Reshaping a three-helix minibinder against a GTP pyrophosphokinase

Our target is a GTP pyrophosphokinase from an unclassified member of Candidatus Peregrinibacteria, and the stretch we use may be just one domain of it. Enzymes of this family are best known for handling the alarm nucleotides that bacteria make when they starve. No assay was run: the structures are computed, and every effect on binding is predicted by a model, not measured.

Target sequence: MNPVTSHTAEKLVTALEVCMRIHRNDRDRKGMPFVFHAIRVMNRQHTMERKIIALLHDTVENHPESMTLERIESLFGTSIRHSVGALTRKHDEAWDAYIDRILTNEDAAMVKLADLEDNMDPRRMDERAAKKTYDAYFTAHSRICHQYNIYPYLRV
Starting binder sequence: SRTVEAELAELARKDPAKAKRRRKEASKMFDFLLSKLKDIKENSSGDEDFRKHISDFMKEVEEWEKEILSAL

Modelled complex:
């Protein structure tokens, strides 16, 4: 067995376990398990590192009492900690400042792009979602696409 | 939580077609997760501790699947 392949697969399984256990009681706006959102975001990633980041991207933000960036680093290394940290909005951080930090980290940006696309999917839209929120998501999506010269496939 | 579960049960009573669609969607996501774990396991021949770990986790996923599908 190739040691690099085995090590990467172990990290992916660990990330799936963390994702499921941390988010086990979390629900999306339609009442479905939040883990399904994380899995969809992971499935849109093309590298193993980005798949792991995608699975972890909301764990610290949603459950700071149970998951920390220090523990992410211990389990997954410094590079993954850095990207999950970029994706973790700080308590008093303005939305635009948060997106600015993400734009400087390509791995975080690609995960955020898929995160925004999943959140904007009309099949899972909560009718109670504010129009202002969708406008902010669309603007952030456009900023990421412009930064990285991406022509997004529309899934609306 | 129990409040979310009560709301989902109420939704199923009021709209059976929507409840059936939600259960089908959930089942597809659990199938995807279990299929991905199976693929990782099949590609890890020679690491029997890791393969056992994956099998144990798949069992945990299946137990959680039962809980979610019964609540939808």

The modelled site is a mostly helical surface. Its greasy part includes Leu12, Val13, Leu16, Met20, Val35, Phe36, Ile39 and Met42. Around that sit charged residues: Glu10 and Glu17 on the acidic side, and Arg21, Arg24, Arg27, Lys30, Arg40 and Lys51 on the basic side. A loop carrying Met32 and Pro33 adds more greasy surface.

The binder is a 72-residue bundle of three helices. In the starting model, helices 2 and 3 make nearly all the contacts. Helix 2 lays Ala26, Met29, Phe30, Phe32 and Leu33 along the target's Phe36 and Ile39 region, while helix 3 brings Phe50, Phe57 and Trp64. Each mutant below is built on the best design so far, and compared with it.

1. The first mutation is F57R, in helix 3. Phe57 of the binder sits against the target's Leu16, Glu17 and Met20. The short version for F57R: likely worse binding. The starting design remains the best design so far. In the model Arg57 keeps only Glu17, and His53 nearby loses its own contact and hydrogen bond with that same residue. Probably a charged side chain is a poor replacement for a greasy ring beside Leu16 and Met20.

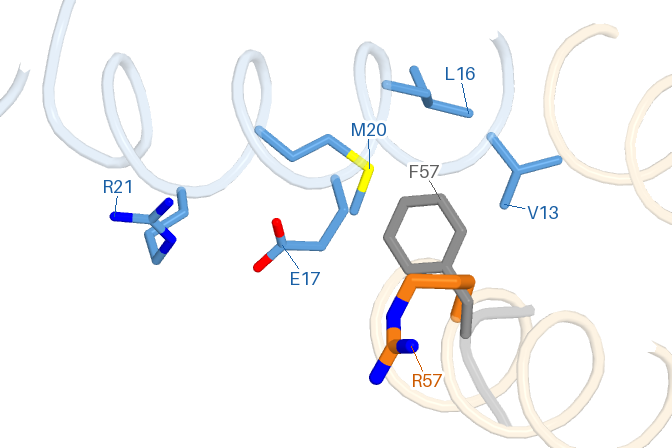
Close-up of F57R, with the old side chain in gray, the new one in orange, and target residues including Leu16, Glu17 and Met20 in blue. In every panel, a dashed line is a polar contact in that particular model; the text follows the consensus of the predictions, so the two can differ.

2. Next comes a triple mutant, L8M + F30A + F57H. Leu8, in helix 1, has no steady contact with the target. Phe30, in helix 2, rests on the target's Phe36, and Phe57 is the residue we have just met. L8M + F30A + F57H, applied to this binder, is predicted to yield a far looser binder of the target, so it is set aside. The model doesn't place the three new side chains reliably, so their contacts can't be read. Two large greasy rings are lost at once, which may well be the cause, but we can't divide the blame among the three.

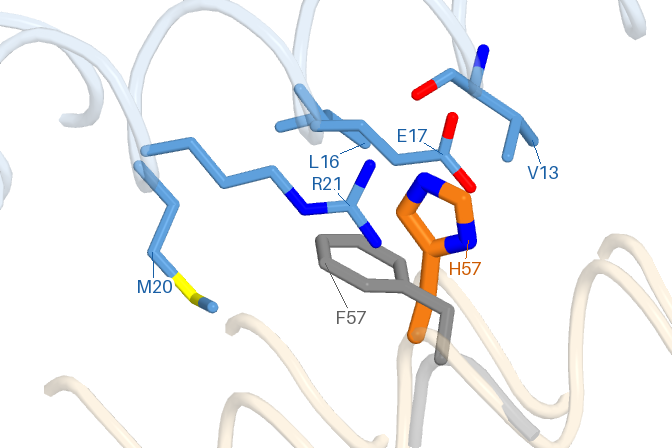
Close-up of F57H, laid onto the earlier design's pose, with target residues including Leu16, Glu17 and Met20.

3. Now R22K, near the start of helix 2. Arg22 touches the target's Met32 and hydrogen-bonds to the backbone of Lys30. Our calculations indicate that R22K strongly favors complex formation with the target, and this mutant becomes the best design so far. Lys22 keeps Met32, but the hydrogen bond is absent from this model. Elsewhere, Val4 now reaches Asn25 and Pro33, and Glu7 reaches Arg27, while Ile68 lets go of Pro33. The charge is the same before and after, and the contacts at position 22 don't explain so large a predicted gain.

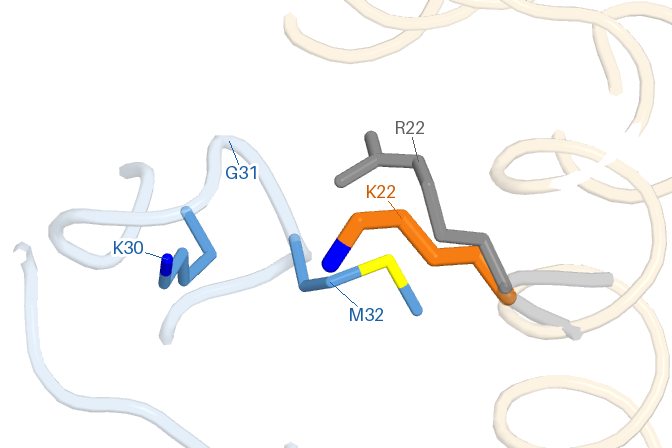
Close-up of R22K, with target residues Lys30, Gly31 and Met32.

4. T3Y changes the loop just ahead of helix 1, where Thr3 lies against the target's Asn25. The sequence containing T3Y is predicted to bind the target far more loosely, and the R22K design stays in place. Tyr3 finds no steady contact, and its neighbor Val4 loses both Asn25 and Pro33. Tyrosine is much bulkier than threonine, so it may simply not fit at this edge.

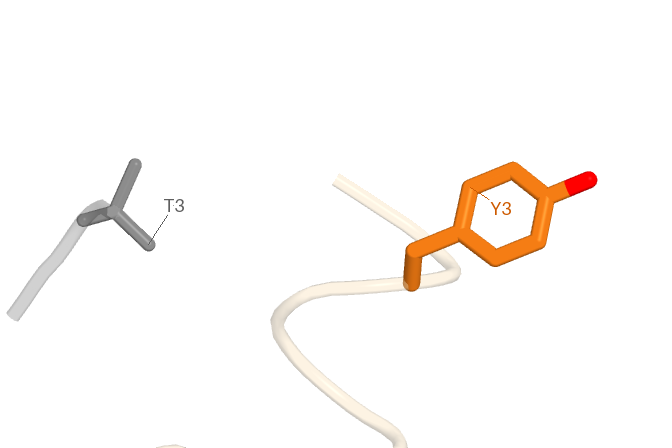
Close-up of T3Y, with the old binder laid onto the new pose and no target residue close enough to be drawn.

5. Another triple mutant: A26V + F30L + E67I. Ala26 and Phe30 in helix 2 both touch the target's Phe36, and Glu67 near the end of helix 3 forms a salt bridge with the target's Arg24. The modelled verdict on this variant: strongly destabilizing for binding. It isn't carried forward. Val26 and Leu30 both still reach Phe36, but Ile67 touches nothing steadily, and Leu33 and Glu60 lose contacts with Ile39 and Met20 respectively. Isoleucine has no charge to offer Arg24, which is one possible cause, though the three mutations can't be separated here.

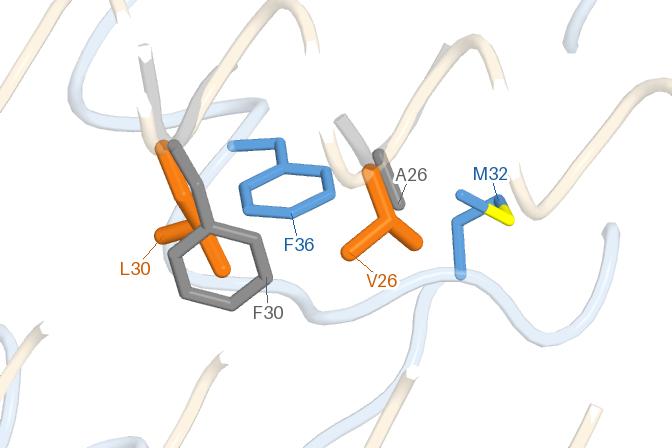
Close-up of A26V and F30L, with target residues Met32 and Phe36.

6. E67W takes up position 67 by itself, again replacing the glutamate that pairs with the target's Arg24. E67W: binding is predicted to deteriorate badly versus the best design so far, which therefore stands. The model gives no dependable position for Trp67. A plausible reading is that a big, largely greasy ring is out of place in such a charged neighborhood, which includes Arg27 as well as Arg24.

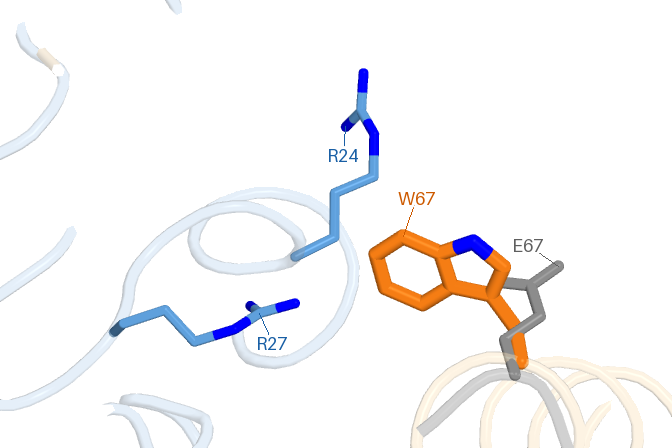
Close-up of E67W, with target residues Arg24 and Arg27.

7. We return to position 57 with F57M, which swaps the ring for a flexible greasy chain beside Leu16, Glu17 and Met20. The short version for F57M: likely far worse binding. The mutant is dropped. Met57 still touches Leu16 and Glu17 and picks up Val13, but it loses Met20. Around it, His53 lets go of Glu17, and Glu60 loses both Met20 and its salt bridge with Arg21. Greasiness alone does not seem to be enough here; the flat, rigid ring may matter too.

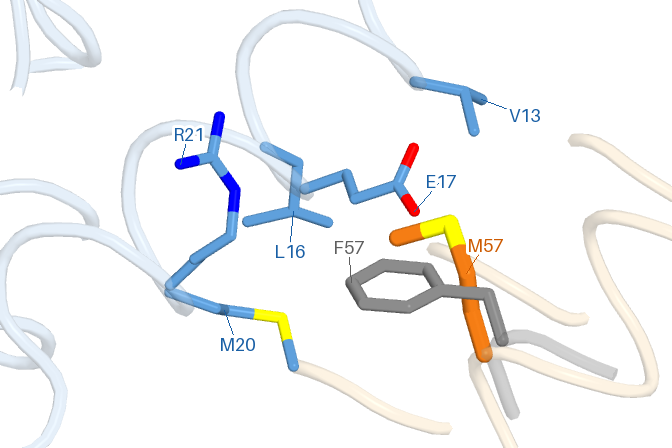
Close-up of F57M, with target residues including Val13, Leu16, Glu17 and Met20.

8. W64D is in helix 3, at one of the binder's broadest contacts. Trp64 covers the target's Met20, Arg24, Pro33 and Val35. W64D, applied to this binder, is predicted to yield a far looser binder of the target, and the best design so far is unchanged. Asp64 can't be placed with any certainty. It is small and charged, so it most likely can't replace the broad greasy surface that tryptophan offers Met20, Pro33 and Val35.

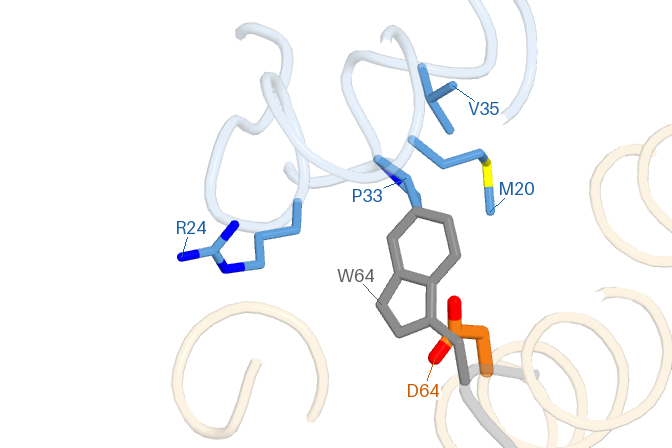
Close-up of W64D, with target residues Met20, Arg24, Pro33 and Val35.

9. H53I, one helical turn before Phe57, replaces a histidine that both touches and hydrogen-bonds the target's Glu17. Our calculations indicate that H53I strongly disfavors complex formation with the target. We keep His53. The pose of Ile53 is too uncertain to read, but its side chain can't form a hydrogen bond, and that likely leaves the acidic Glu17 without a partner.

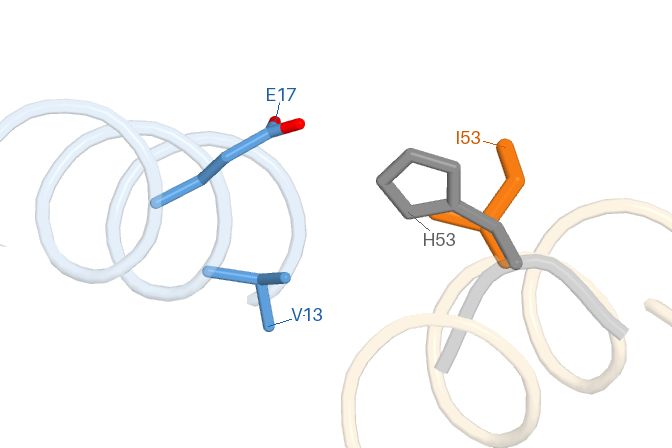
Close-up of H53I, with target residues Val13 and Glu17.

10. E60Y is also in helix 3. Glu60 touches the target's Met20 and makes a salt bridge with its Arg21. The sequence containing E60Y is predicted to bind the target more loosely, and it goes no further. Tyr60 keeps Met20 and gains a hydrogen bond to Arg24, but the salt bridge is gone and Val61 slips away from Met20. The new hydrogen bond probably doesn't make up for losing a negative charge beside Arg21.

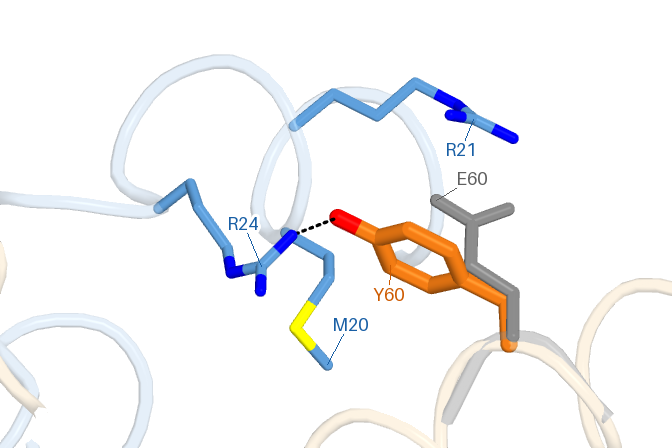
Close-up of E60Y, with target residues Met20, Arg21 and Arg24.

11. K36F lies towards the end of helix 2. In the starting model Lys36 touched Met42, with the like-charged Lys51 close by; in the best design so far it has no steady contact at all. The modelled verdict on K36F: strongly stabilizing for binding. It becomes the best design so far. Phe36 of the binder now meets the target's Leu12, Leu16 and Met42, and Ile40 joins it on Leu12. Val4 gives up its contacts at the other edge. The likely reason is that a greasy ring suits this greasy patch far better than a charged chain.

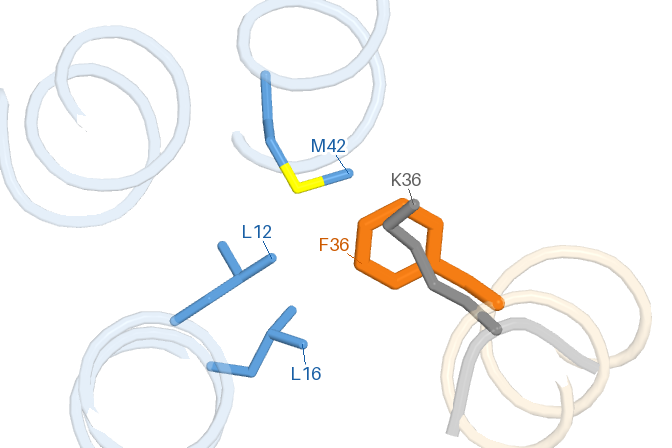
Close-up of K36F, with target residues Leu12, Leu16 and Met42.

12. H53R goes back to the histidine beside Glu17, this time putting in a longer, positively charged side chain. H53R: binding is predicted to hold about steady versus the best design so far, so His53 stays. Arg53 forms a salt bridge with Glu17 and a hydrogen bond to Thr14. Both residues can satisfy Glu17, which may be why the exchange comes out nearly even.

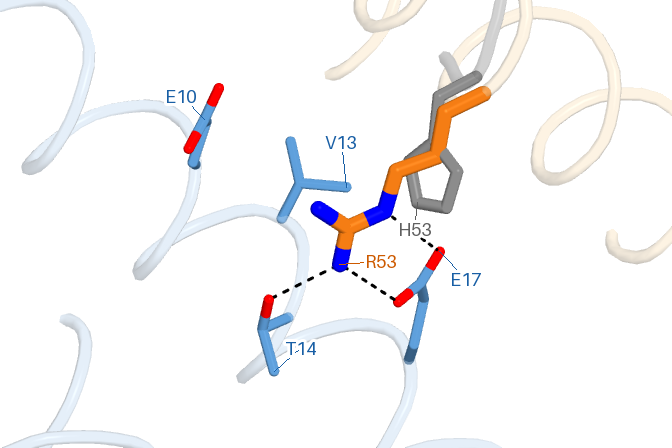
Close-up of H53R, with target residues Glu10, Val13, Thr14 and Glu17.

13. D47N is in the loop between helices 2 and 3, where Asp47 sits uncomfortably close to the target's Glu10, negative against negative. The short version for D47N: likely little or no change. It isn't adopted. Asn47 removes the clash of charges and hydrogen-bonds to Ser6 and Glu10, yet the prediction hardly moves. Perhaps this edge of the site contributes little.

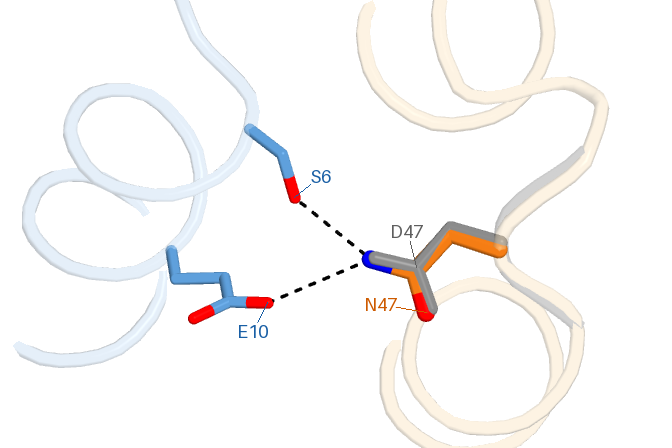
Close-up of D47N, with target residues Ser6 and Glu10.

14. F30L + F57L + E60V trims two rings and removes a charge. Phe30 touches the target's Phe36; Phe57 touches Leu16, Glu17 and Met20; Glu60 touches Met20 and pairs with Arg21. F30L + F57L + E60V, applied to this binder, is predicted to yield a looser binder of the target, and we leave it behind. Both leucines keep their predecessors' contacts, while Val60 makes only a slight one with Met20. Losing the salt bridge with Arg21 is a likely contributor, but the loss of the rings can't be ruled out.

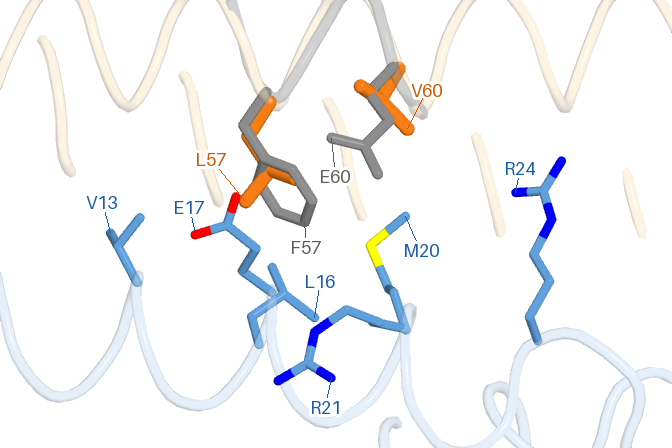
Close-up of F57L and E60V, with target residues including Leu16, Glu17, Met20 and Arg21.

15. S45I sits in the same loop as position 47. Ser45 has only a faint contact with the target's Met1. Our calculations indicate that S45I is roughly neutral toward complex formation with the target, so the serine remains. Ile45 has no steady contact either. With so little touching before or after, a flat result is what we would expect.

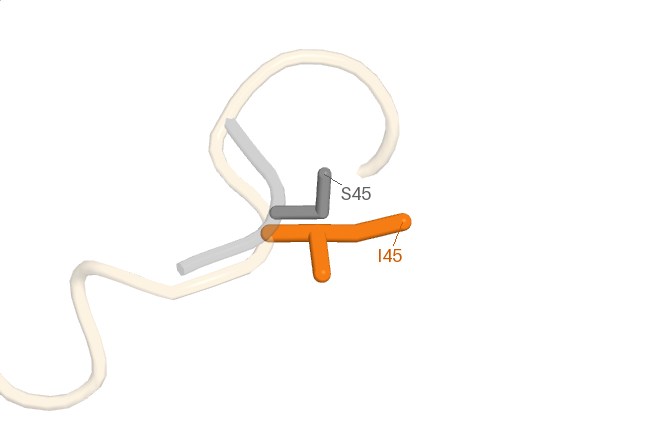
Close-up of S45I, with no target residue close enough to be drawn.

16. K22S tests position 22 again. In the best design so far, Lys22 touches Met32 and hydrogen-bonds to the backbone of Lys30. The sequence containing K22S is predicted to bind the target with about unchanged tightness, and Lys22 is retained. Ser22 has just a slight contact with Met32 and no hydrogen bond. The short side chain probably can't reach, and the lost contacts seem to have been worth little.

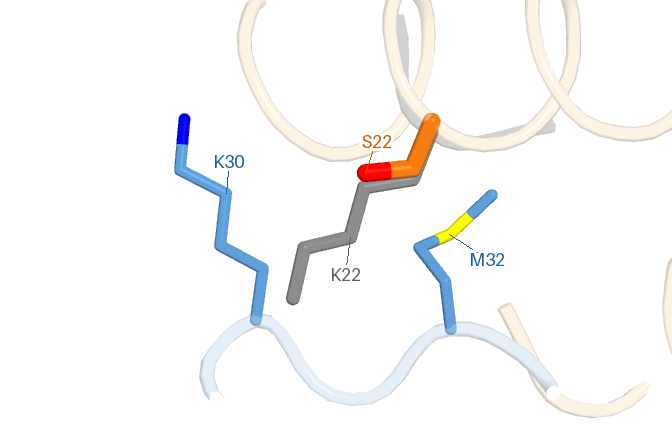
Close-up of K22S, with target residues Lys30 and Met32.

17. F36A cuts the ring at position 36 down to a methyl group, where Phe36 touches the target's Leu12, Leu16 and Met42. The modelled verdict on F36A: destabilizing for binding. Phe36 stays. Ala36 reaches nothing steadily, Ile40 loses Leu12, and Leu33 loses Ile39, although Glu60 gains a salt bridge with Arg24. Alanine is probably just too small to fill the space the ring occupied.

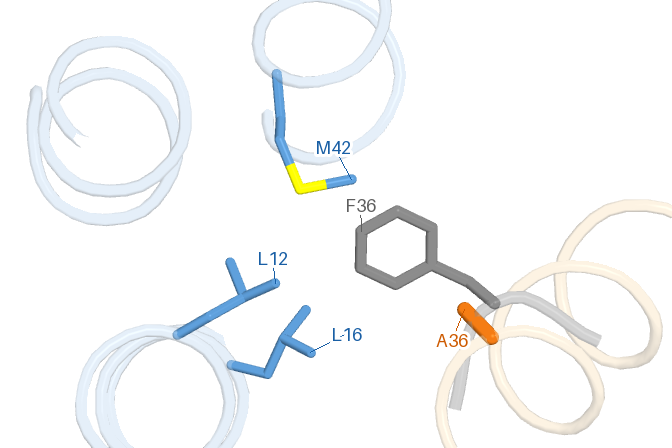
Close-up of F36A, with target residues Leu12, Leu16 and Met42.

18. D47N + H53R + E67K joins two mutations we know with a new one. Asp47 is near Glu10, His53 holds Glu17, and Glu67 pairs with Arg24. D47N + H53R + E67K: binding is predicted to improve over the best design so far, and the triple mutant takes its place. Asn47 hydrogen-bonds to Glu10, and Arg53 again engages Glu17 and Thr14. Lys67, however, now sits near Arg24, positive against positive. Thr3 and Val4 regain contacts at Asn25 and Arg27, while Leu33, Ile68 and Leu72 each lose one. D47N and H53R each looked neutral alone, so the gain may come from E67K or from the combination; the contacts don't settle it.

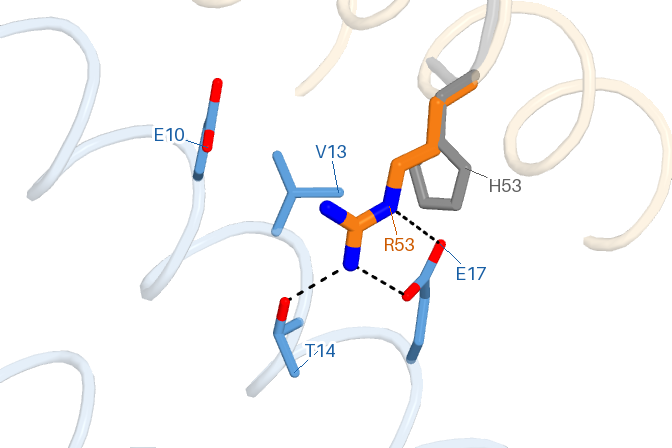
Close-up of H53R within the triple mutant, with target residues Glu10, Val13, Thr14 and Glu17.

19. A26L + M29W + F57V enlarges two helix 2 side chains and shrinks one in helix 3. Ala26 touches the target's Phe36; Met29 touches Phe36, Ile39 and Arg40; Phe57 touches Leu16, Glu17 and Met20. The short version for A26L + M29W + F57V: likely worse binding. The previous design stands. Leu26 gains Met32 and Pro33, but Trp29 loses Ile39, and Val57 keeps only Glu17. Valine is probably too small to reach Leu16 and Met20, though the helix 2 changes could share the blame.

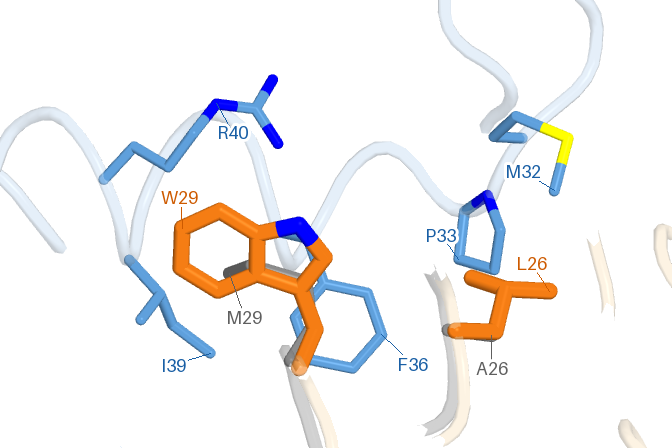
Close-up of A26L and M29W, with target residues including Met32, Phe36, Ile39 and Arg40.

The overall best is therefore the design from the eighteenth mutant, which differs from the start by R22K + K36F + D47N + H53R + E67K. It is predicted to bind far better than the starting design.

Final binder sequence: SRTVEAELAELARKDPAKAKRKRKEASKMFDFLLSFLKDIKENSSGNEDFRKRISDFMKEVEEWEKKILSAL

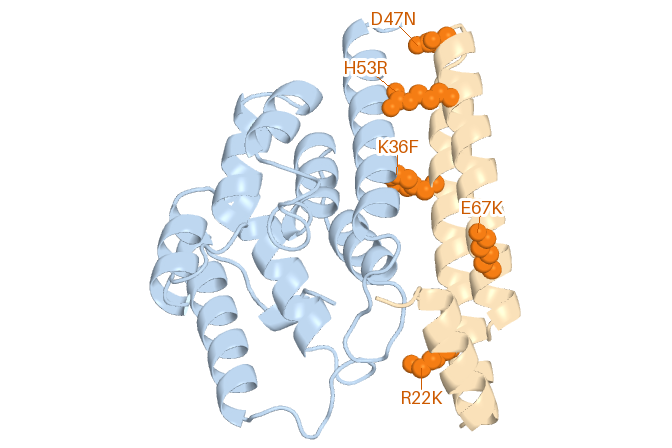
The whole final complex, with the target in pale blue, the binder in pale orange, and the side chains that differ from the start as orange spheres.

So what does this target want from a binder? Above all, the predictions favor large greasy side chains over its greasy surface. Position 36 wants phenylalanine against Leu12, Leu16 and Met42; lysine and alanine both come out worse. Position 57 also wants phenylalanine: arginine and methionine lose on their own, and histidine, leucine and valine all appear in losing combinations. Position 64 favors tryptophan over aspartate. Positions 26, 29 and 30 line the target's Phe36, but they were changed only alongside other mutations, so their preferences stay open.

Next, the predictions favor answering the target's charges. Position 53 should offer Glu17 a partner: histidine and arginine come out about level, while isoleucine is predicted to be far worse. Position 60 favors glutamate facing Arg21: tyrosine is predicted to be worse, and valine fails in company.

Some positions call for caution. Position 3 favors a small threonine over tyrosine. Position 67 does poorly with tryptophan, and isoleucine there belongs to a losing trio; lysine belongs to a winning one, despite sitting near Arg24, and was never tested alone. At position 22 lysine is favored over arginine, with serine about level with lysine, for reasons the contacts don't show. Positions 45 and 47 seem tolerant of the changes tried.

The things to avoid, then, are shrinking or charging the side chains that cover the greasy surface, and leaving Glu17 or Arg21 without a partner. And a new contact is no guarantee: several mutants gain one and are still predicted to bind less well.